User: The target is a putative DNA-directed RNA polymerase from Pentapetalae.

Target sequence: MSGEEEENAAELKIGDEFLKAKCLMNCEVSLILEHKYEQLQQSSDDAMNQVSQVFEKSLQYVKRFSRYKNPDAVRQVREILARYQLAEFELCVLGNLCPETVEEAIAMVPSIKTRGRAQDDEAIEKMLNDLSLIKKFE

Starting minibinder: MSAEEIIRRARQAAKDGDFEYFWQLTVDAMESPELSLQEKGIIFVATPRIMMEYMEEQLRMNN

The two are predicted to dock like this:
Amino acid sequence: MSGEEEENAAELKIGDEFLKAKCLMNCEVSLILEHKYEQLQQSSDDAMNQVSQVFEKSLQYVKRFSRYKNPDAVRQVREILARYQLAEFELCVLGNLCPETVEEAIAMVPSIKTRGRAQDDEAIEKMLNDLSLIKKFE
Amino acid sequence: MSAEEIIRRARQAAKDGDFEYFWQLTVDAMESPELSLQEKGIIFVATPRIMMEYMEEQLRMNN
């Protein structure tokens, strides 16, 4: 059953394979799980107690590591990050770790400087400033 | 411990339903002075995906 991914012999490898994978930020996962959890609670099925415990534990995890809680803020964060032609992995790292300085952002995601994009330090700083405003007014 | 090993252990913990260990692995990784910011970023993109995959599988099995 979880073996579909195991039987595919697909190994999650660090680095370049994550750069190609589709990713969700913790804050996006939190919203998805929250909606799903509400749907499960309306079900009132007895089997839901075990599934609800898994959802509760998972929701606690992503909420703890989510930097943005408001659905509108989460959407705005992805919209801002998407302007910078980031790979999905790069976008998710920045949305998860929320660097405060350009130096931190580059340390977290060195690849943003290696692709010849218009990602000079000024552009990165503006991106971080836009994100900080979302965080303040959330 | 390397980011790859941490991710592998987190995946196994999720398969085992051991979310306390899953949590401990990720908290320890975030606080680790031995992991670079890049490695922490990799871990924190991988772990919510692992959790989502496990939960989707559990829902499929319960249907």
């Amino acid at each position: 059953m979880s073996g579909e991914e195991e039987e595919n012999a697909a190994e999650l490898k660090i680095g370049d394979e994550f750069l190609k994978a589709k990713c969700l930020m913790n804050c996006e996962v939190s919203l998805i799980l929250e909606h799903k959890y509400e749907q499960l609670q309306q079900s009132s099925d007895d089997a839901m107690n075990q599934v609800s415990q898994v959802f509760e534990k998972s929701l606690q995890y992503v909420k703890r590591f989510s930097r943005y809680k408001n659905p509108d803020a989460v959407r705005q964060v992805r919209e801002i990050l998407a302007r910078y032609q980031l790979a999905e992995f790069e976008l998710c790292v920045l949305g998860n770790l929320c660097p405060e300085t350009v130096e931190e952002a580059i340390a977290m995601v060195p690849s943003i400087k290696t692709r010849g994009r218009a990602q000079d330090d000024e552009a990165i700083e503006k991106m971080l400033n836009d994100l900080s405003l979302i965080k303040k007014f959330e | 411990m390397s980011a790859e090993e941490i991710i592998r252990r987190a995946r196994q913990a999720a398969k085992d339903g051991d979310f306390e260990y899953f949590w401990q692995l990720t908290v320890d990784a975030m606080e680790s002075p031995e992991l670079s910011l890049q490695e922490k970023g990799i871990i924190f993109v991988a772990t919510p995906r692992i959790m989502m995959e496990y939960m989707e599988e559990q829902l499929r099995m319960n249907n």

All structures and effects on binding here are computed predictions, not measurements.

Can the binder's W23Y variant out-bind the starting design?

Advisor: No, it is predicted to tie. W23, on the binder's second helix, lies against target Q60, Y61 and R64. The smaller tyrosine keeps only the contact with Y61, which suggests that an aromatic ring beside that residue is enough in this setting. The starting sequence remains the working design.

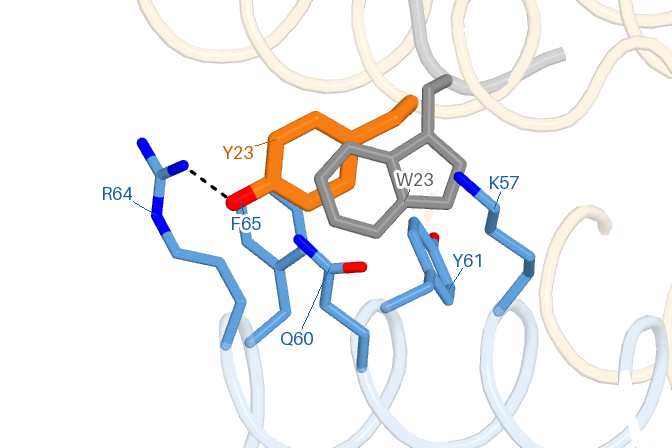
W23Y beside target K57, Q60, Y61, R64 and F65, with the old side chain gray, the new one orange and target residues blue. Each close-up shows one of several predicted models, with close polar atoms joined by dashes; a bond that most other predictions lack is treated as absent in the text.

User: If a variant with F19Y and R49E were made, would it lose grip on the target?

Advisor: No, its predicted grip stays about the same. On helix 2, F19 leans on target K57, whereas Y19 meets target V54. On helix 3, R49 touches target A21 and hydrogen-bonds to the K22 backbone, while E49 rests against target C23. Glutamate cannot donate that hydrogen bond, yet the pair of substitutions shows no net cost. Neither is kept.

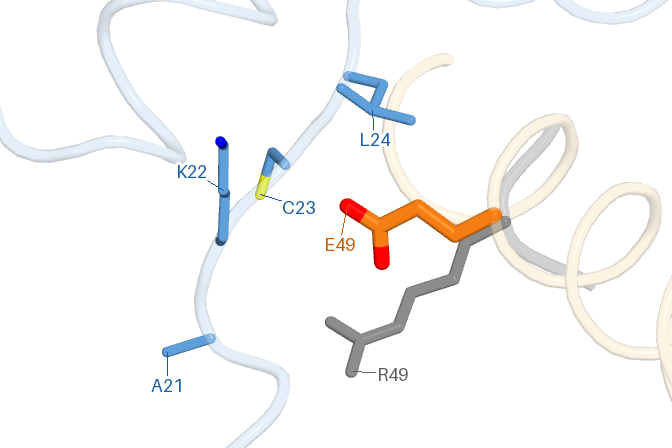
R49E beside target A21, K22, C23 and L24.

User: How would Q38F change the binder's engagement with the target?

Advisor: It leaves modelled engagement essentially unchanged. Q38, on helix 3, contacts target P110, and phenylalanine reaches target M108 as well. A hydrophobic ring suits those nonpolar neighbours, but the added contact brings no evident benefit, so Q38 stays.

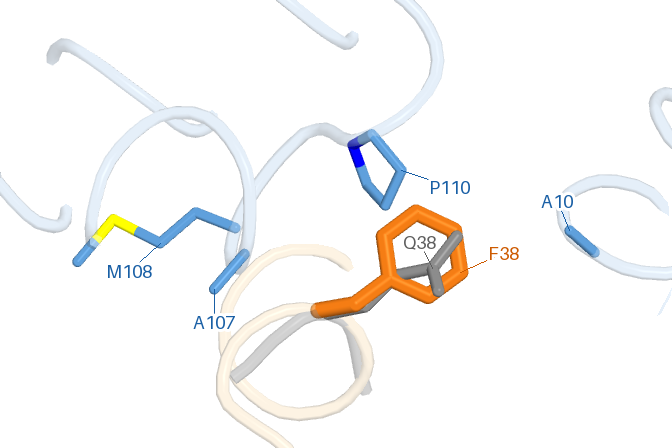
Q38F with target A10, A107, M108 and P110.

User: Explain how E57H changes binding.

Advisor: It is expected to leave binding as is. Neither glutamate nor histidine at this helix 3 position makes a lasting contact with the target, which probably explains why removing the charge matters so little. The substitution is not kept.

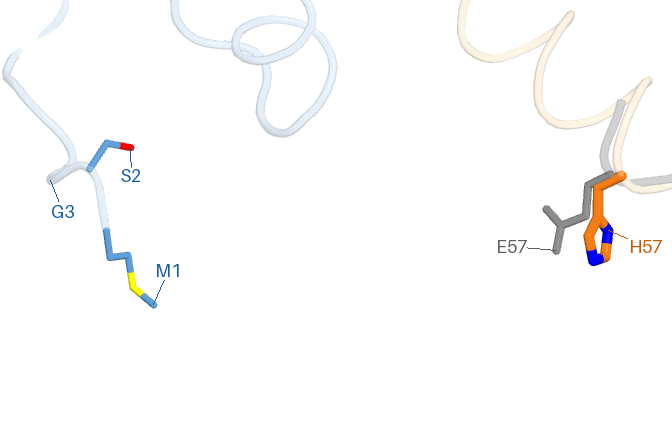
E57H with target M1, S2 and G3.

User: Can the A3G variant out-bind the working design?

Advisor: Yes, it is predicted to, by a wide margin. Position 3, on helix 1, only grazes target I14 with either residue, so local contacts do not explain the gain. Elsewhere, binder W23 moves from target Q60 and R64 to S58 and V62, hydrogen-bonding to S58, and binder T26 leaves target Y61. Glycine's flexibility may let the helices settle differently, though that is conjecture. A3G joins the working design.

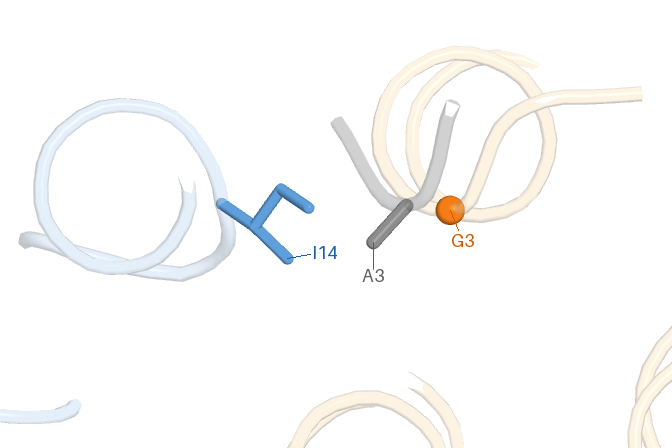
A3G near target I14.

User: Would a variant with F44S and L59E lose grip?

Advisor: No, its predicted grip tightens. Both positions are on helix 3. F44 lies against target F65, N96 and L97, whereas the small, polar serine concentrates on N96, hydrogen-bonding through both side chain and backbone. L59 touches target M48, while E59 forms a salt bridge with target K36.

On helix 2, binder M30 now meets target F65 and binder E31 pairs with target R64, although helix 1 loses contacts with target I14. Removing the bulky ring may give helix 2 room to approach, but neither substitution can be credited alone. Both are carried forward.

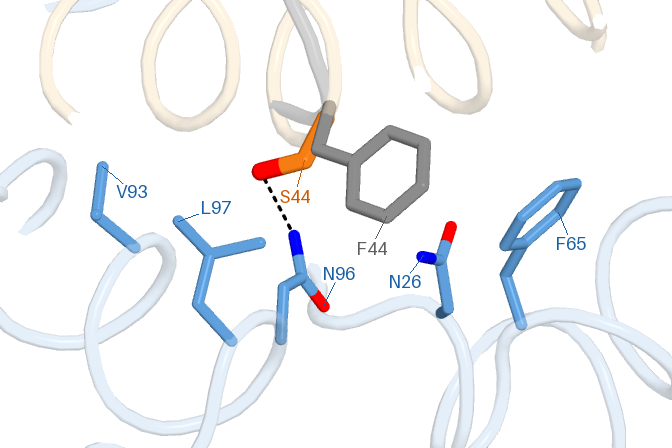
F44S among target N26, F65, V93, N96 and L97.

User: How would W23S together with P48Y change engagement?

Advisor: They greatly weaken predicted engagement. W23 rests against target K57 and Y61, while serine hardly reaches the surface. On helix 3, Y48 keeps proline's contact with target V29 and adds L24. Binder V27, M30 and E31 lose their respective contacts with target Y61, F65 and R64, despite new contacts earlier in helix 2. Losing one ring or wedging in the other could shift that helix. Both substitutions are dropped.

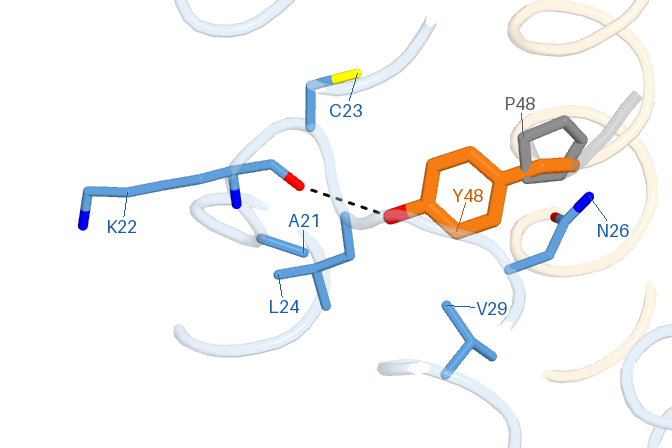
P48Y near target A21, K22, C23, L24, N26 and V29, with the old binder laid onto the new pose.

User: Explain briefly how S44F with T47I changes binding.

Advisor: The pair sharply erodes computed binding. F44 regains target F65 and L97 but gives up serine's hydrogen bonds to target N96. One turn along helix 3, T47 touches target Y61, whereas isoleucine finds no stable partner. Binder M30 and E31 also lose target F65 and R64, consistent with a ring at 44 obstructing helix 2, although T47I may contribute. The working design keeps S44 and T47.

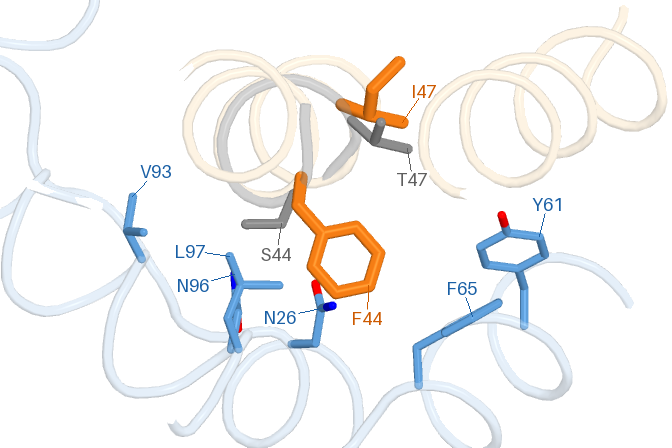
S44F and T47I with target N26, Y61, F65, V93, N96 and L97.

User: Can the E59Q variant out-bind the working design?

Advisor: No, the prediction is a tie. Neutral glutamine loses the salt bridge to target K36 and picks up nothing in its place. That bridge therefore seems dispensable, perhaps because water competes well for those charges. E59 stays.

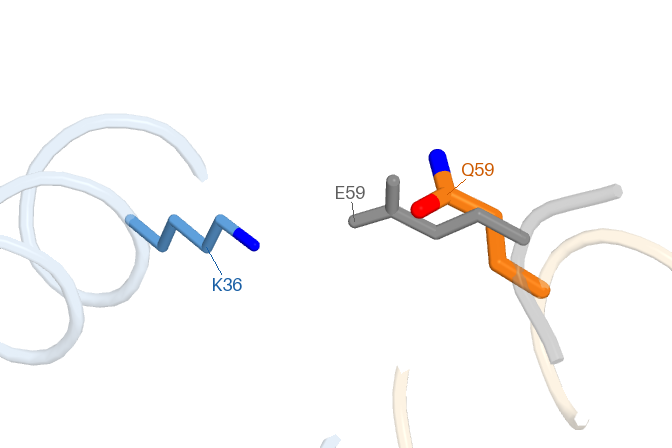
E59Q beside target K36.

User: If the M52Q variant were made, would it lose grip?

Advisor: Yes, its grip is expected to loosen. M52, on helix 3, sits against target V29, while glutamine turns to target F18. Nearby, binder M55 trades target L33 for V54, and binder E59 loses its salt bridge. A polar amide is probably a poor match for the hydrophobic patch around target V29 and L33, so M52 is retained.

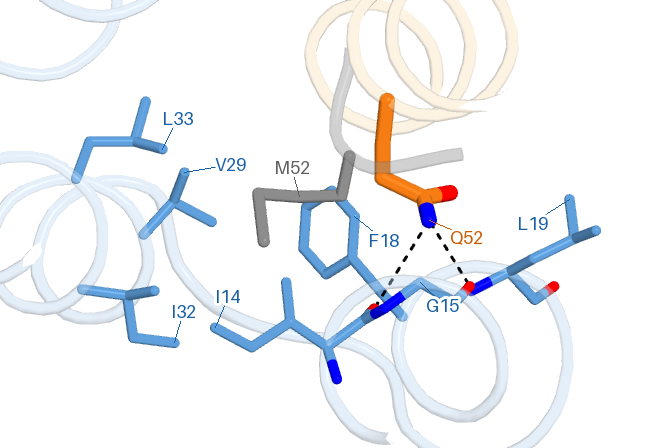
M52Q with target residues including F18, V29, I32 and L33.

User: How would W23Y change engagement in the current working design?

Advisor: It strengthens predicted engagement. Tyrosine keeps tryptophan's contacts with target K57 and Y61, adds Q60, and hydrogen-bonds to Q60 and R64. Binder F19, T26 and V27 also gain contacts with target K57, Y61 and R64, respectively. A ring tipped with a hydroxyl seems well suited to this partly aromatic, partly polar surface.

The same substitution ties in the starting design, where those hydrogen bonds are absent, so its value appears to depend on the rest of the binder. W23Y is carried forward.

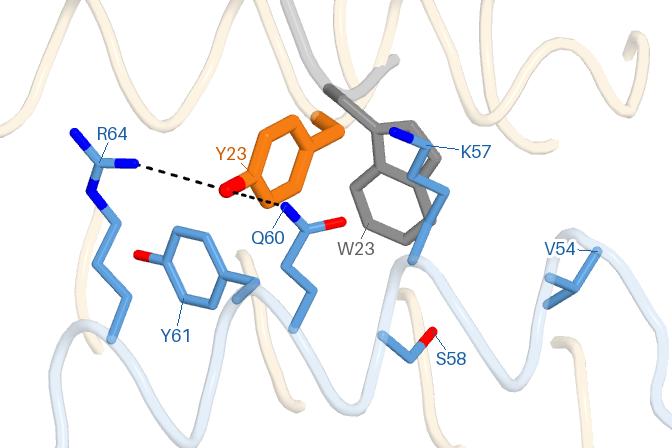
W23Y among target V54, K57, S58, Q60, Y61 and R64.

User: What does E31D do to binding?

Advisor: It leaves modelled binding about where it is. The shorter aspartate, on helix 2, still forms the salt bridge with target R64 but no longer touches target F65. Binder Y23 also loses its hydrogen bond to R64. Neither loss seems costly while the charges remain paired. The working design keeps E31.

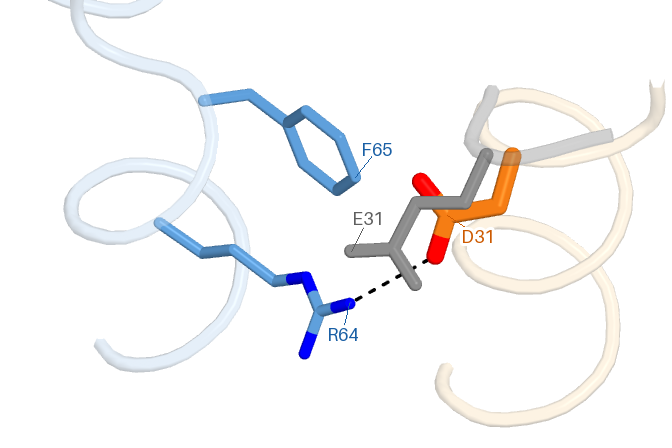
E31D beside target R64 and F65.

User: Can the V27F variant out-bind the working design?

Advisor: No, it is predicted to fall far short. V27, on helix 2, nestles among target Y61, R64 and F65. Phenylalanine keeps R64 and F65 but loses Y61. Binder Y23 also shifts from target Q60 to S58, and binder F19 leaves target K57. The ring is probably too large for the space and displaces its neighbours, so V27 stays.

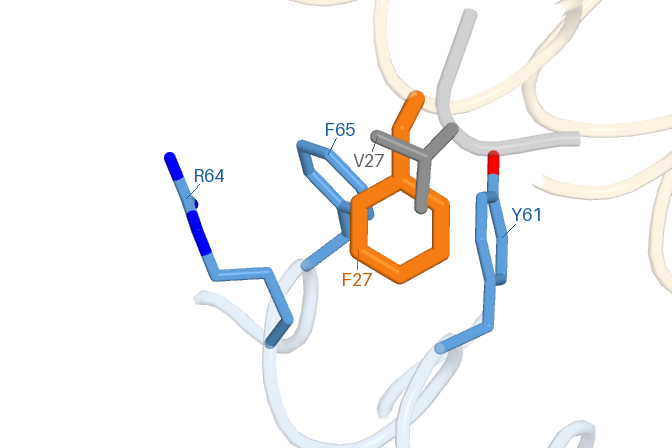
V27F against target Y61, R64 and F65.

User: Would the P48E variant lose grip on the target?

Advisor: No, its computed grip is much the same. P48 only brushes the target around L24, N26 and V29, while glutamate makes firmer contact with V29. However, binder S44 loses its backbone hydrogen bond to target N96, and binder V45 loses target C92 and V93. The gain and losses may offset each other. P48 is retained.

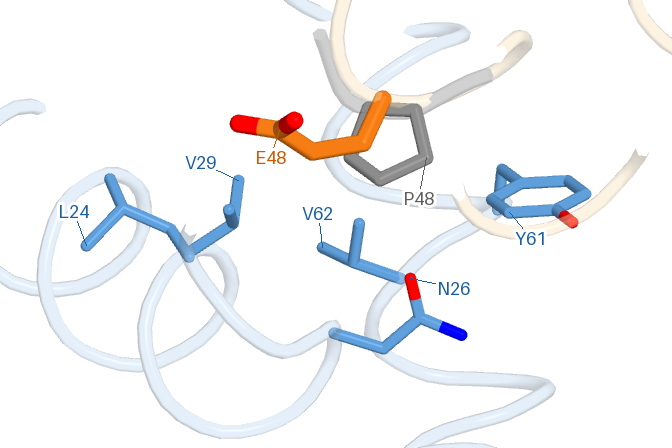
P48E with target L24, N26, V29, Y61 and V62.

User: How would F19Q change engagement?

Advisor: It weakens predicted engagement. F19 lies against target V54 and K57, and glutamine touches both plus Q53. Despite that wider reach, an amide probably covers valine and the nonpolar stem of lysine less well than a ring does. Binder Y54 also loses target V54, and binder E31 loses target F65. F19 stays.

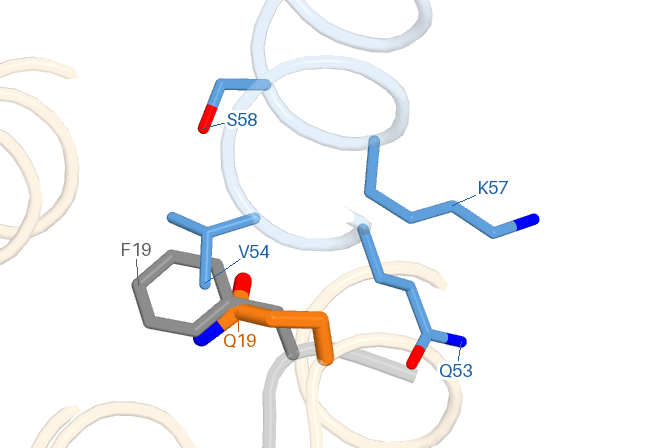
F19Q beside target Q53, V54, K57 and S58.

User: Explain briefly how L37V with M52I changes binding.

Advisor: Together they are expected to leave binding as is. Early in helix 3, V37 keeps leucine's contacts with target A107 and M108. I52 only skims target V29, which methionine contacts more fully. Set beside M52Q, this suggests that hydrophobic character matters more than exact shape at 52, although M52I is not seen alone. Neither substitution is kept.

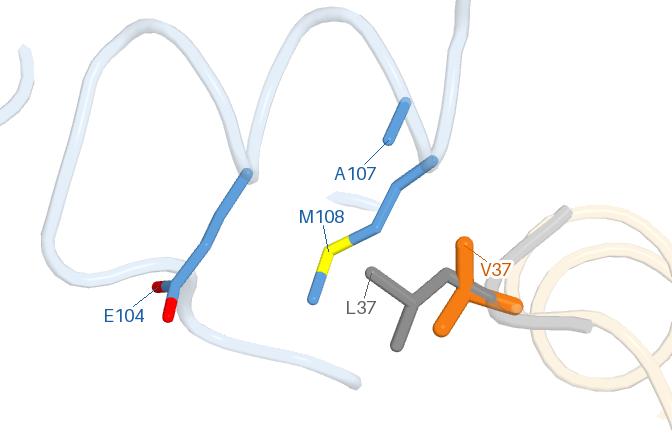
L37V with target E104, A107 and M108.

User: Can the Y23Q variant out-bind the working design?

Advisor: No, it falls short in the prediction. Glutamine hydrogen-bonds to target K57 and Q60, but lacks tyrosine's contact with target Y61 and its bond to R64. Binder V27 also loses target R64, and binder E31 loses target F65. Hydrogen bonds alone apparently cannot replace the ring, so Y23 stays.

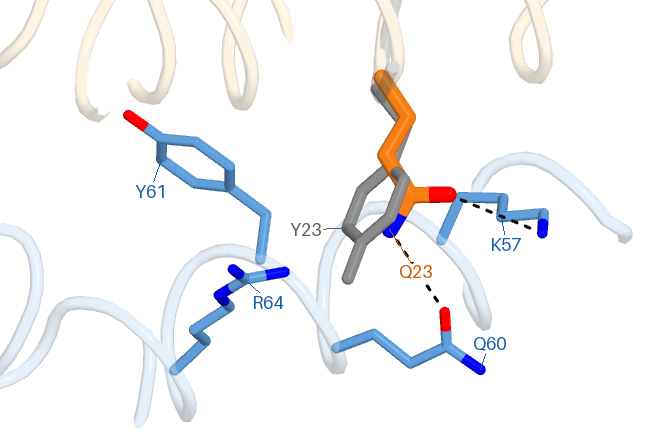
Y23Q among target K57, Q60, Y61 and R64.

User: If the Y23I variant were made, would it lose grip?

Advisor: Yes, its modelled grip would loosen. Isoleucine scarcely reaches target K57 and Y61, and its side chain cannot make tyrosine's hydrogen bonds to target Q60 and R64. Binder F19, V27 and E31 lose contacts too. Hydrophobicity without the ring's reach seems insufficient, and the working design keeps Y23.

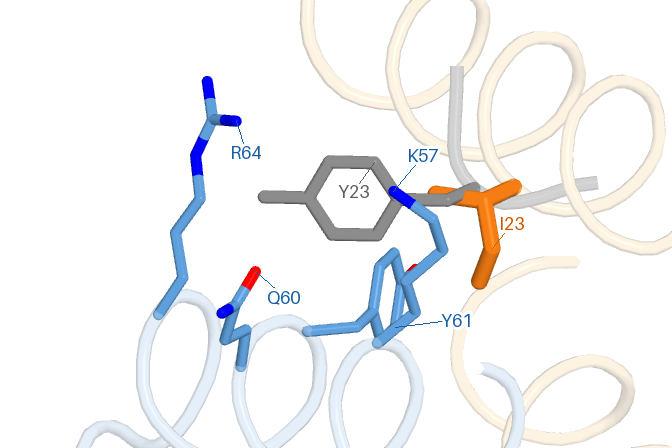
Y23I among target K57, Q60, Y61 and R64.

User: Which design ranks best overall?

Advisor: The one carrying A3G, W23Y, F44S and L59E. It is predicted to bind far better than the starting design, and its interface is modelled with confidence.

Final sequence: MSGEEIIRRARQAAKDGDFEYFYQLTVDAMESPELSLQEKGIISVATPRIMMEYMEEQERMNN

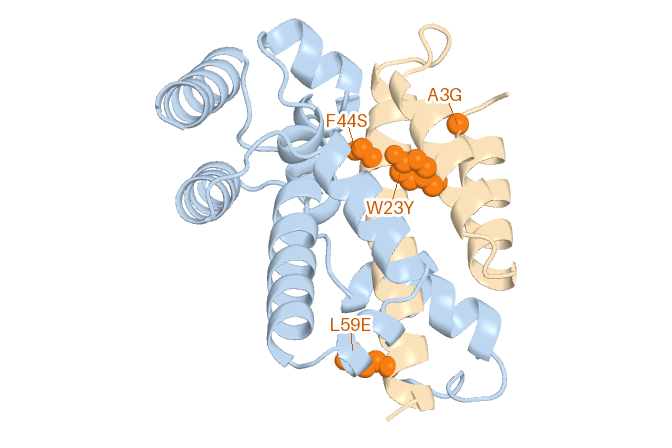
The whole final complex, with the target pale blue, the binder pale orange and side chains that differ from the start as orange spheres.

User: What does this target want from a binder?

Advisor: The predictions favor a close fit of binder helix 2 along target K57, Q60, Y61, R64 and F65. That means an aromatic ring at binder position 19, tyrosine at 23 and a compact valine at 27, supported by M30 against target F65 and an acidic residue at 31 facing target R64.

On helix 3, they favor a small, polar serine at 44 beside target N96 and threonine at 47 beside target Y61, though both are judged only in paired substitutions. Hydrophobic side chains carry much of the rest: binder 37 meets target A107 and M108, 42 and 45 meet the patch around target F89, and 51, 52 and 55 cover target Y61, V29 and L33. Glycine at binder position 3 is also favored, for reasons the contacts leave unclear.

The substitutions at binder positions 38 and 57 make little predicted difference, as does removing the charge at 59. The predictions argue against glutamine at 19 or 52, a nonaromatic residue at 23 and a bulky ring at 27, as well as the pairs W23S with P48Y and S44F with T47I.